Designing a minibinder against a Sphingomonas short chain dehydrogenase-like protein

A phenylalanine projects from a helix on the target, offering a broad aromatic face beside the open edge of a β-strand. The target is the short chain dehydrogenase-like proteobacteria domain-containing protein from Sphingomonas, and the sequence shown may be one domain of it.

Target sequence: MRLTLEPGDDIAALVRAGAGESLVVVIPSMLDSLAMAQARASIGPLAIERSPATRVNAIVLVEGAASAHVDAAVNFLEQAQSTTGQVIEILPR

Starting 93-residue minibinder: NNSGSFIAVLKNDDGEELELRFSFNARPHPDGSEFSYEEAEKEVKEITDDPELKKAAEEMLQALQEAGIGISPKEAIEMIKDFIAFLKRLREQ

The two are predicted to dock like this:
């Protein structure tokens, strides 16, 4: 399940409401530095909270990253059964 | 330290460089079994014959060890295998 974090969203509420065995949080590049740091730092603890029934991973959108690469990363994180609590960032081409 | 990262650098068939950052976070509790990076290291060298992907796999293992992620060698290898498969797909795009 892809969960898009919007500016001002509570990431813990978003993840806790998520359904299914695998959640991928898409963290937008437009967050200020504090909100970004908080969002990235929250993924590990939320993965522990939802474990073992639900995996929780994140992708940081970086401006200029190809949408095809972002989509591939989301698919990987949704399917990678051994991966939880991790953050991926695809740097621009 | 319960977090860390590494950057994978890939070159696709067109010669373009692709970069991504994989960030590690603490995982749910280790089962207390003894962890052997020596065995994981041997298996990582055999995951692929591709030097670029082999380098990424070895760097990922080192980053997992340095971050002190509470996973078994078997879990680390499966995580790395999934990541290497993802890097292959990403490089082909």
């Amino acid at each position: 399940m892809r969960l898009t974090l919007e500016p001002g969203d509570d990431i813990a509420a978003l993840v806790r409401a998520g359904a299914g065995e695998s959640l991928v949080v898409v963290i937008p590049s437009m967050l200020d530095s504090l909100a970004m740091a908080q969002a990235r730092a929250s993924i590990g603890p939320l993965a522990i909270e939802r474990s073992p029934a639900t995996r929780v991973n994140a992708i940081v959108l970086v401006e200029g990253a190809a949408s095809a690469h972002v989509d591939a990363a989301v698919n990987f994180l949704e399917q990678a059964q051994s991966t939880t609590g991790q953050v991926i960032e695809i740097l621009p081409r | 330290n319960n977090s860390g990262s590494f950057i994978a650098v890939l070159k696709n068939d067109d010669g373009e460089e692709l970069e991504l950052r994989f960030s590690f976070n603490a995982r749910p509790h280790p089962d207390g079994s003894e962890f052997s990076y020596e065995e994981a290291e041997k298996e990582v060298k055999e995951i692929t014959d591709d030097p670029e992907l082999k380098k990424a796999a070895e760097e990922m293992l080192q980053a997992l060890q340095e971050a002190g992620i509470g996973i078994s060698p078997k879990e680390a290898i499966e995580m790395i295998k999934d990541f290497i498969a993802f890097l292959k797909r990403l490089r082909e795009q």

The binder's second strand pairs with the target's edge strand, while its third helix lies across target F76 and H69. All structures and binding outcomes here are computed rather than measured, so experiments might tell a different story.

Each mutant is made from, and compared with, the template: the best design so far, initially the starting one. Residues belong to the binder unless marked as the target's.

1. Problem: What does E19→I + R21→A do in the second strand? Solution: Predicted binding is reduced. In the template, E19 pairs its backbone with target L91, and R21 forms a salt bridge with target E89 despite lying near the positive target R40. Alanine cannot keep that bridge, which may matter, but the mutant cannot be placed reliably enough to describe its contacts.

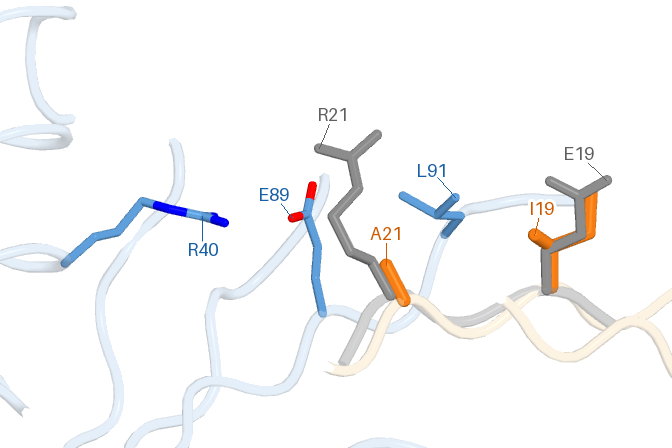
E19→I + R21→A near target R40, E89 and L91, with old side chains gray, new ones orange and target residues blue. Dashes in these pictures mark polar contacts in a single prediction; only those that persist from model to model count as bonds in the text.

2. Problem: How does R21→F + F83→Y fare? Solution: Predicted binding is greatly reduced. The strand loses the charge that paired with target E89, and the helix ring that rested on target F76 gains a hydroxyl, which is costly to bury. Either could contribute, but no dependable bound arrangement emerges.

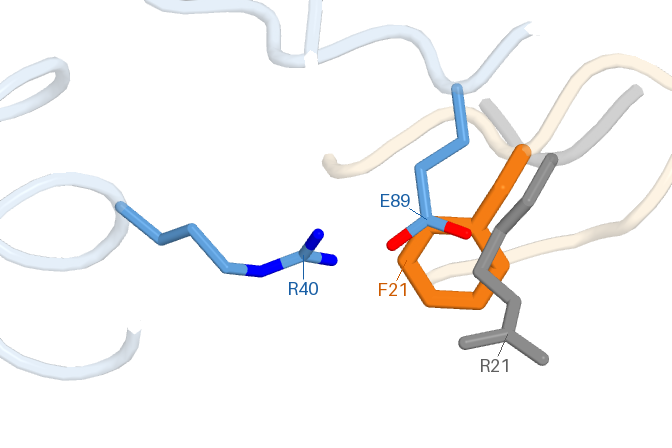
R21→F beside target R40 and E89.

3. Problem: What follows from S23→T + D82→H? Solution: Predicted binding is greatly improved, and this mutant becomes the template. In the third helix, H82 keeps aspartate's contacts with target F76 and A80 and adds target Q79. A mostly neutral ring plausibly suits that patch better than a carboxylate. Threonine favors strands, and T23 retains the backbone bond to target V87, though serine's packing there and its bond to target R40 disappear. Elsewhere, E17 and N25 gain backbone pairing with target R93 and G85, while E16 and R21 lose their salt bridges. Neither edit can be credited alone.

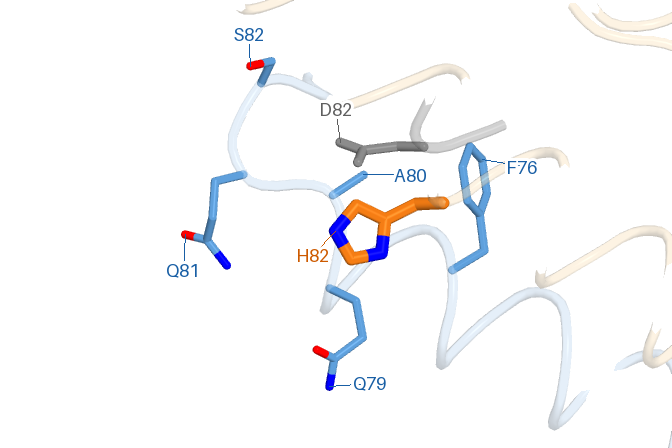
D82→H among target F76, Q79, A80, Q81 and S82.

4. Problem: What is the effect of E19→S + Q93→L? Solution: Predicted binding is improved, and both edits join the template. S19 still pairs with and rests against target L91. The terminal L93 meets target A68 and H69 as glutamine did, perhaps offering a better nonpolar fit. The salt bridges from E16 to target R93 and from R21 to target E89 return, although E17 loses its backbone bond. Each edit's share is unknown.

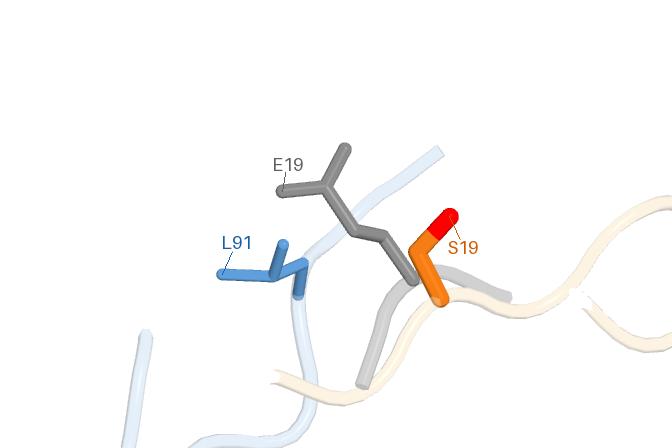
E19→S next to target L91.

5. Problem: Does P28→V + A40→I change anything? Solution: Predicted binding is sharply reduced. P28, in the loop after the pairing strand, sits against target I48, whereas valine finds no lasting contact. Position 40, in the first helix, stays off the interface. Proline's rigid ring may hold the loop in place, though I40 could also disturb the fold.

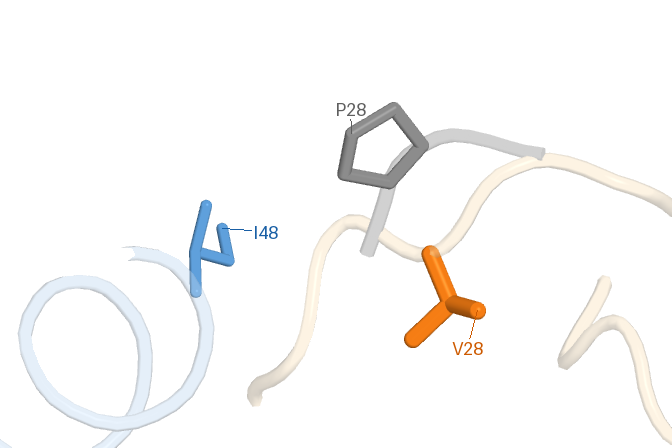
P28→V near target I48.

6. Problem: What happens with L18→I + E75→T? Solution: The pair reduces predicted binding. Strand position 18 still meets target H69, and helix position 75 still only grazes target S82, but M79 loses contact with target T83. Both new residues branch close to the backbone and might shift the packing; their own contacts explain little.

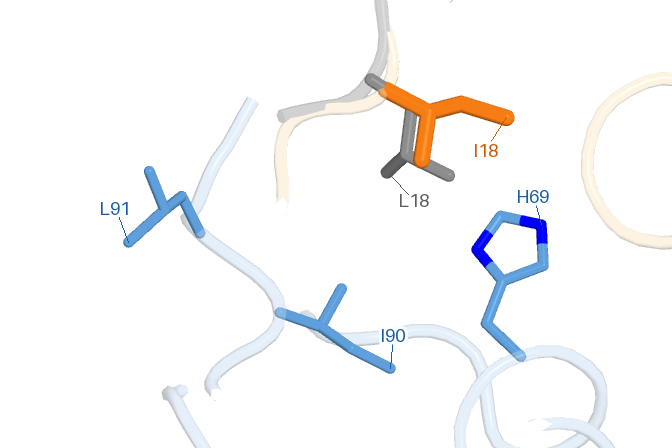
L18→I beside target H69, I90 and L91.

7. Problem: How about L18→I + N25→D? Solution: A large reduction in predicted binding results. I18 now only brushes target H69. At the strand's far end, N25 touched target G44 and hydrogen-bonded to the backbone of target G85, but D25 scarcely reaches either. Aspartate lacks asparagine's side-chain hydrogen donor, which may help loosen this end.

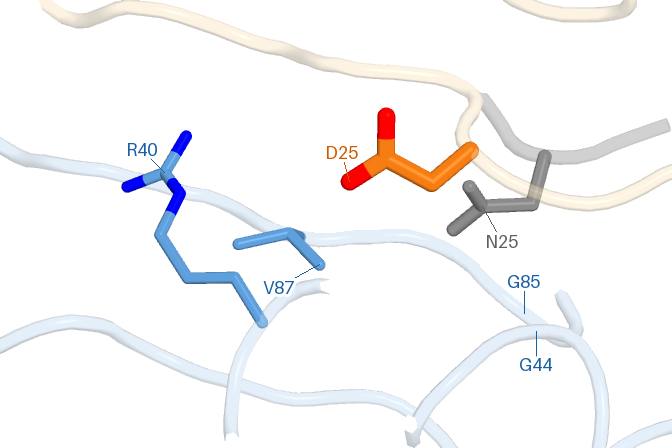
N25→D with target R40, G44, G85 and V87.

8. Problem: Where does E17→P + P28→V lead? Solution: Predicted binding is strongly reduced. V28 keeps contact with target I48 here, and position 17 remains at the fringe of target R93, but neighboring L18 leaves target H69. Proline has no backbone NH and fits poorly within strands, so local distortion is a plausible cause.

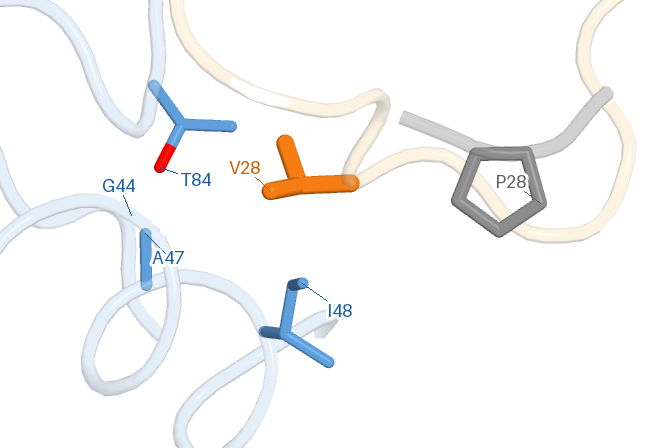
P28→V near target G44, A47, I48 and T84, with the old binder laid onto the new pose.

9. Problem: What comes of N25→D + E75→T? Solution: Predicted binding is reduced. D25 keeps contact with target G44 and backbone pairing with target G85, but loses asparagine's additional bond to that glycine. T75, like glutamate, only skims target S82. M79 and H82 lose target T83 and Q79 respectively, and new loop contacts with target A47 and T84 apparently do not compensate.

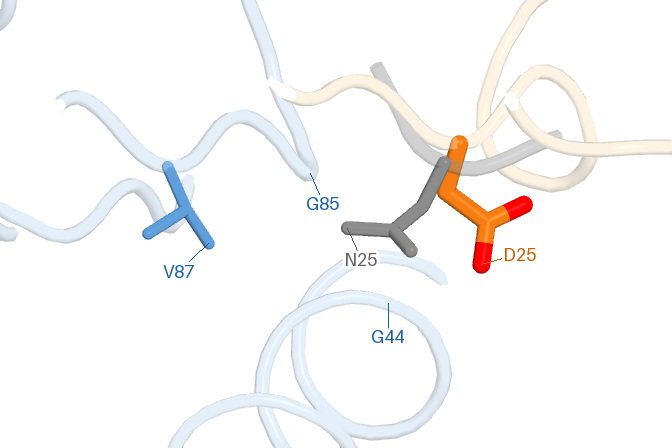
N25→D beside target G44, G85 and V87.

10. Problem: How does the design respond to S3→I + P28→V? Solution: Its predicted binding is reduced. Position 3, in the first strand, has no persistent target contact before or after. V28 rests on target T84, whereas proline rested on target I48. Every mutant carrying P28→V has lost ground, suggesting a preference for proline, although the edit never appears alone.

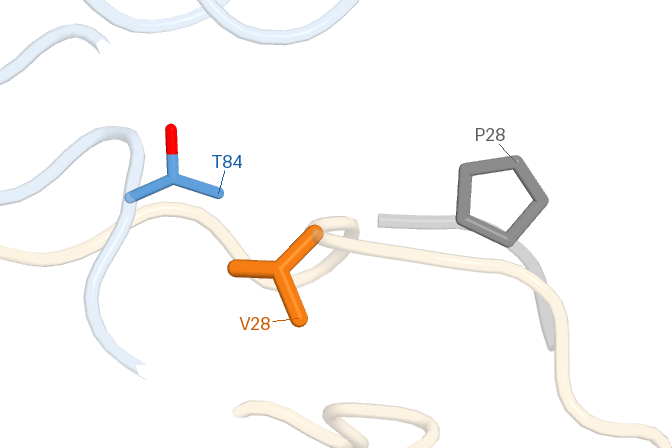
P28→V near target T84, with the old binder superimposed on the new pose.

11. Problem: What does S19→V + H82→D bring? Solution: It brings reduced predicted binding. V19 preserves serine's contacts with target L91, while D82 keeps target F76 and A80 but gives up target Q79. R21 also approaches the like-charged target R40. This fits a preference for histidine at 82, though valine may share responsibility.

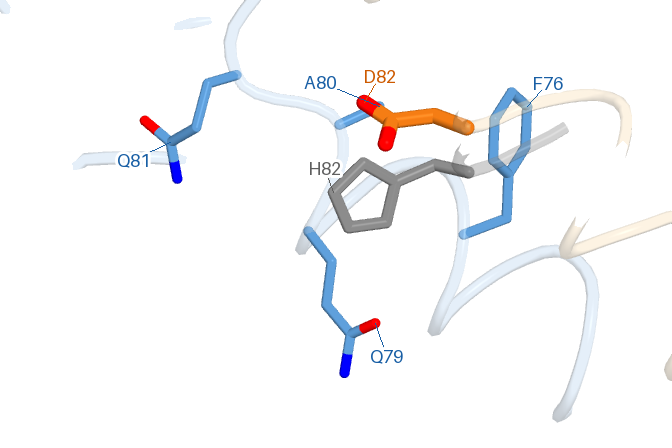
H82→D among target F76, Q79, A80 and Q81.

12. Problem: How does S19→W + N25→S compare with the template? Solution: Predicted binding is reduced. Tryptophan's bulk finds no partner beyond target L91. The shorter S25 keeps the hydrogen bonds to target G85 and now leans on it instead of target G44. That shift, or R21 moving near target R40, might account for the result.

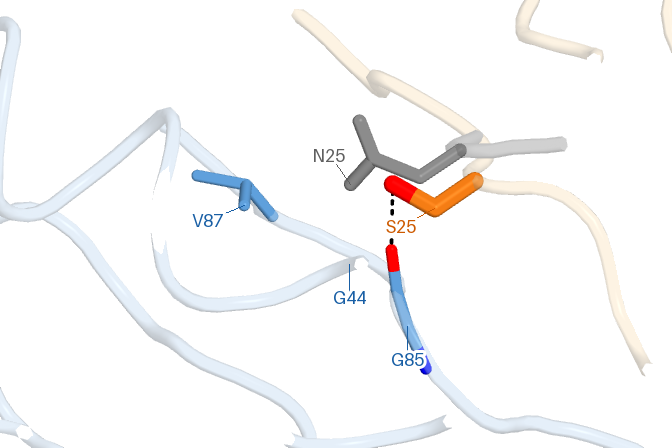
N25→S with target G44, G85 and V87.

13. Problem: What results from L18→G + A26→I? Solution: Predicted binding is much reduced. Glycine has no side chain to cover target H69, and loop residue I26 loses alanine's faint contact with target I48. L20 also leaves target I90, F24 leaves target Q86, and N25 loses backbone pairing with target G85. Glycine's flexibility may help unsettle the whole strand.

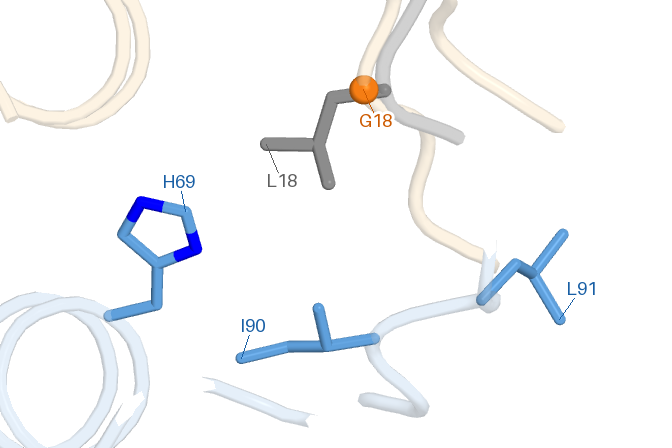
L18→G near target H69, I90 and L91.

14. Problem: Does F24→Y + E78→D make a difference? Solution: It greatly reduces predicted binding. In the strand, Y24 still lies against target Q86 and adds a hydrogen bond through its backbone. In the helix, D78 loses glutamate's bond to the backbone of target Q81, probably because it is shorter. Tyrosine's hydroxyl could carry a separate cost.

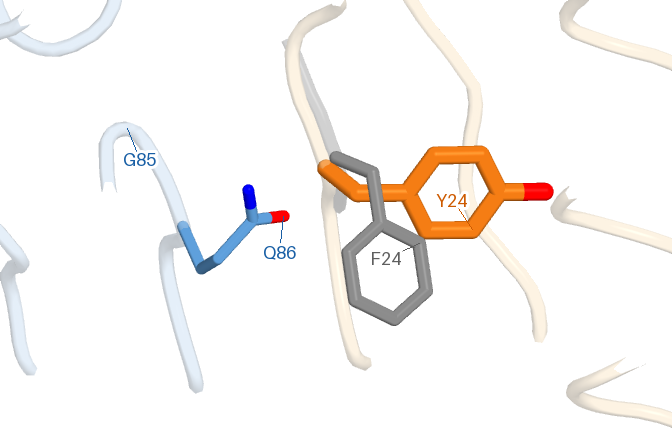
F24→Y beside target G85 and Q86.

15. Problem: What is the outcome of E16→K + F83→L? Solution: Predicted binding is reduced. Reversing the charge at the start of the strand removes the salt bridge with target R93. In the helix, leucine hardly reaches target F76, where phenylalanine made aromatic contact. Both losses are reasonable explanations.

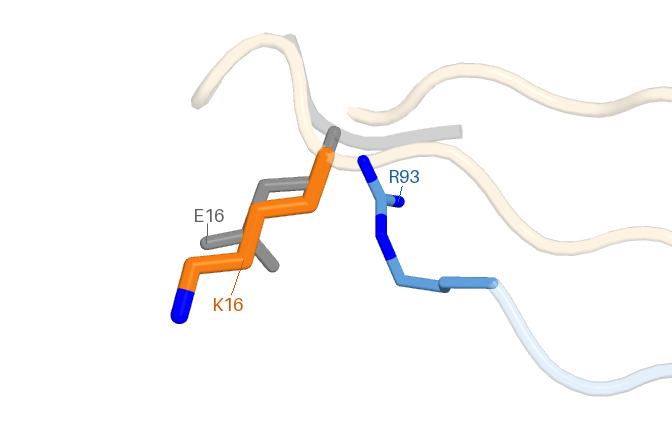
E16→K next to target R93.

16. Problem: How does T23→V + E75→H turn out? Solution: Predicted binding is severely reduced. V23 keeps its backbone bond and adds packing with target V87, while H75 settles against target S82. However, M79 loses that serine, and N25 loses both target G44 and backbone pairing with target G85. The new contacts may displace more useful ones.

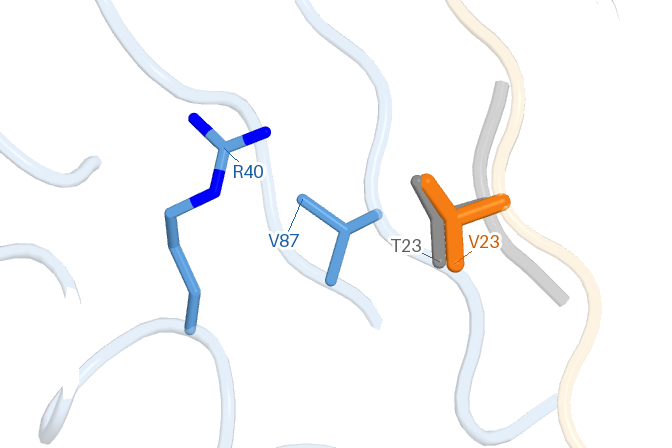
T23→V near target R40 and V87.

17. Problem: What about L20→F + F83→P? Solution: Predicted binding is greatly reduced. In the template, L20 meets target I90 and F83 meets target F76. Phenylalanine might crowd the strand interface, and proline probably disrupts the helix, but the mutant's placement is too uncertain to confirm either idea.

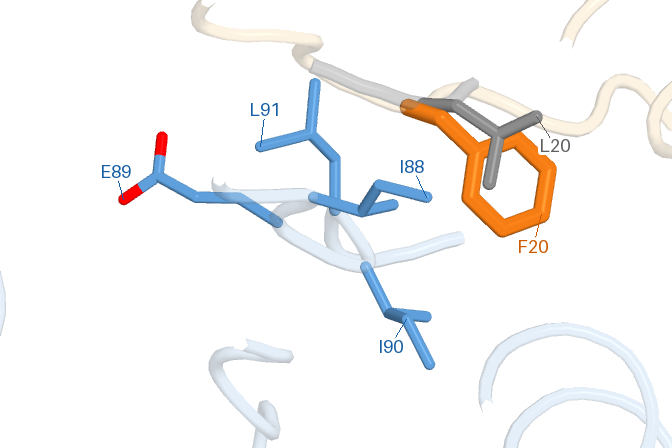
L20→F alongside target I88, E89, I90 and L91.

18. Problem: What does F24→L + E75→D do? Solution: Predicted binding is essentially unchanged, and the template stays. Leucine rests on target Q86 as phenylalanine did, and aspartate remains as marginal to target S82 as glutamate was. Position 24 therefore seems not to require an aromatic ring.

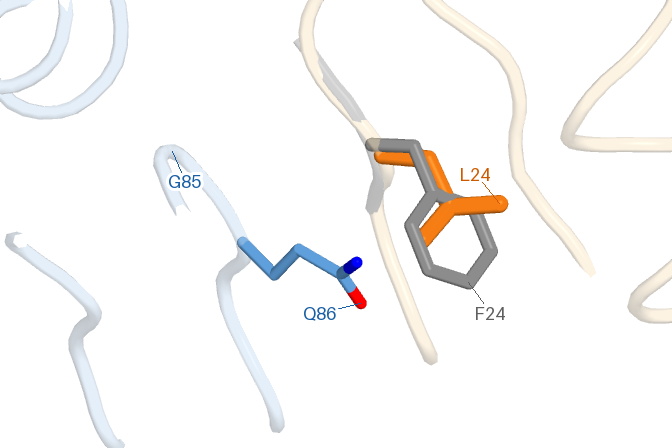
F24→L beside target G85 and Q86.

The best design overall is mutant 4, carrying E19→S + S23→T + D82→H + Q93→L. Its predicted binding is greatly improved over the start, and its interface is modelled with confidence.

Final sequence: NNSGSFIAVLKNDDGEELSLRFTFNARPHPDGSEFSYEEAEKEVKEITDDPELKKAAEEMLQALQEAGIGISPKEAIEMIKHFIAFLKRLREL

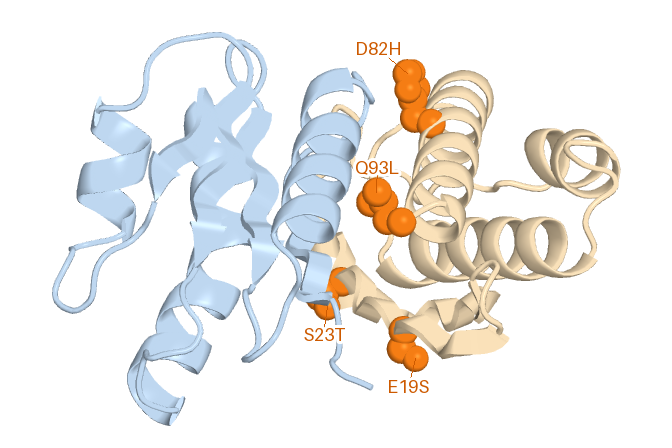
The whole final complex, with the target pale blue, the binder pale orange and side chains that differ from the start as orange spheres.

What does this target want from a binder? Because edits came in pairs, individual preferences are inferences. The predictions favor a strand whose backbone at positions 19, 21, 23 and 25 pairs with target L91, E89, V87 and G85. Along it they favor small S19, strand-forming T23 and the amide of N25, with E16 and R21 complementing the charges of target R93 and E89. Nonpolar side chains complete this edge: leucines at 18 and 20 against target H69 and I90, F22 against target F76 and I88, phenylalanine or leucine at 24, and loop residue P28 against target I48.

On the helix, the predictions favor rings at H82, F83 and F86 around target F76, with L90 and the terminal L93 near target H69. Long side chains suit the stretch between, where E78 reaches the backbone of target Q81 and M79 covers target S82 and T83. The predictions disfavor new prolines in the pairing strand or helix, glycine or isoleucine at 18, aspartate at 25, 78 or 82, valine at 28, and edits that remove the charges of E16 or R21.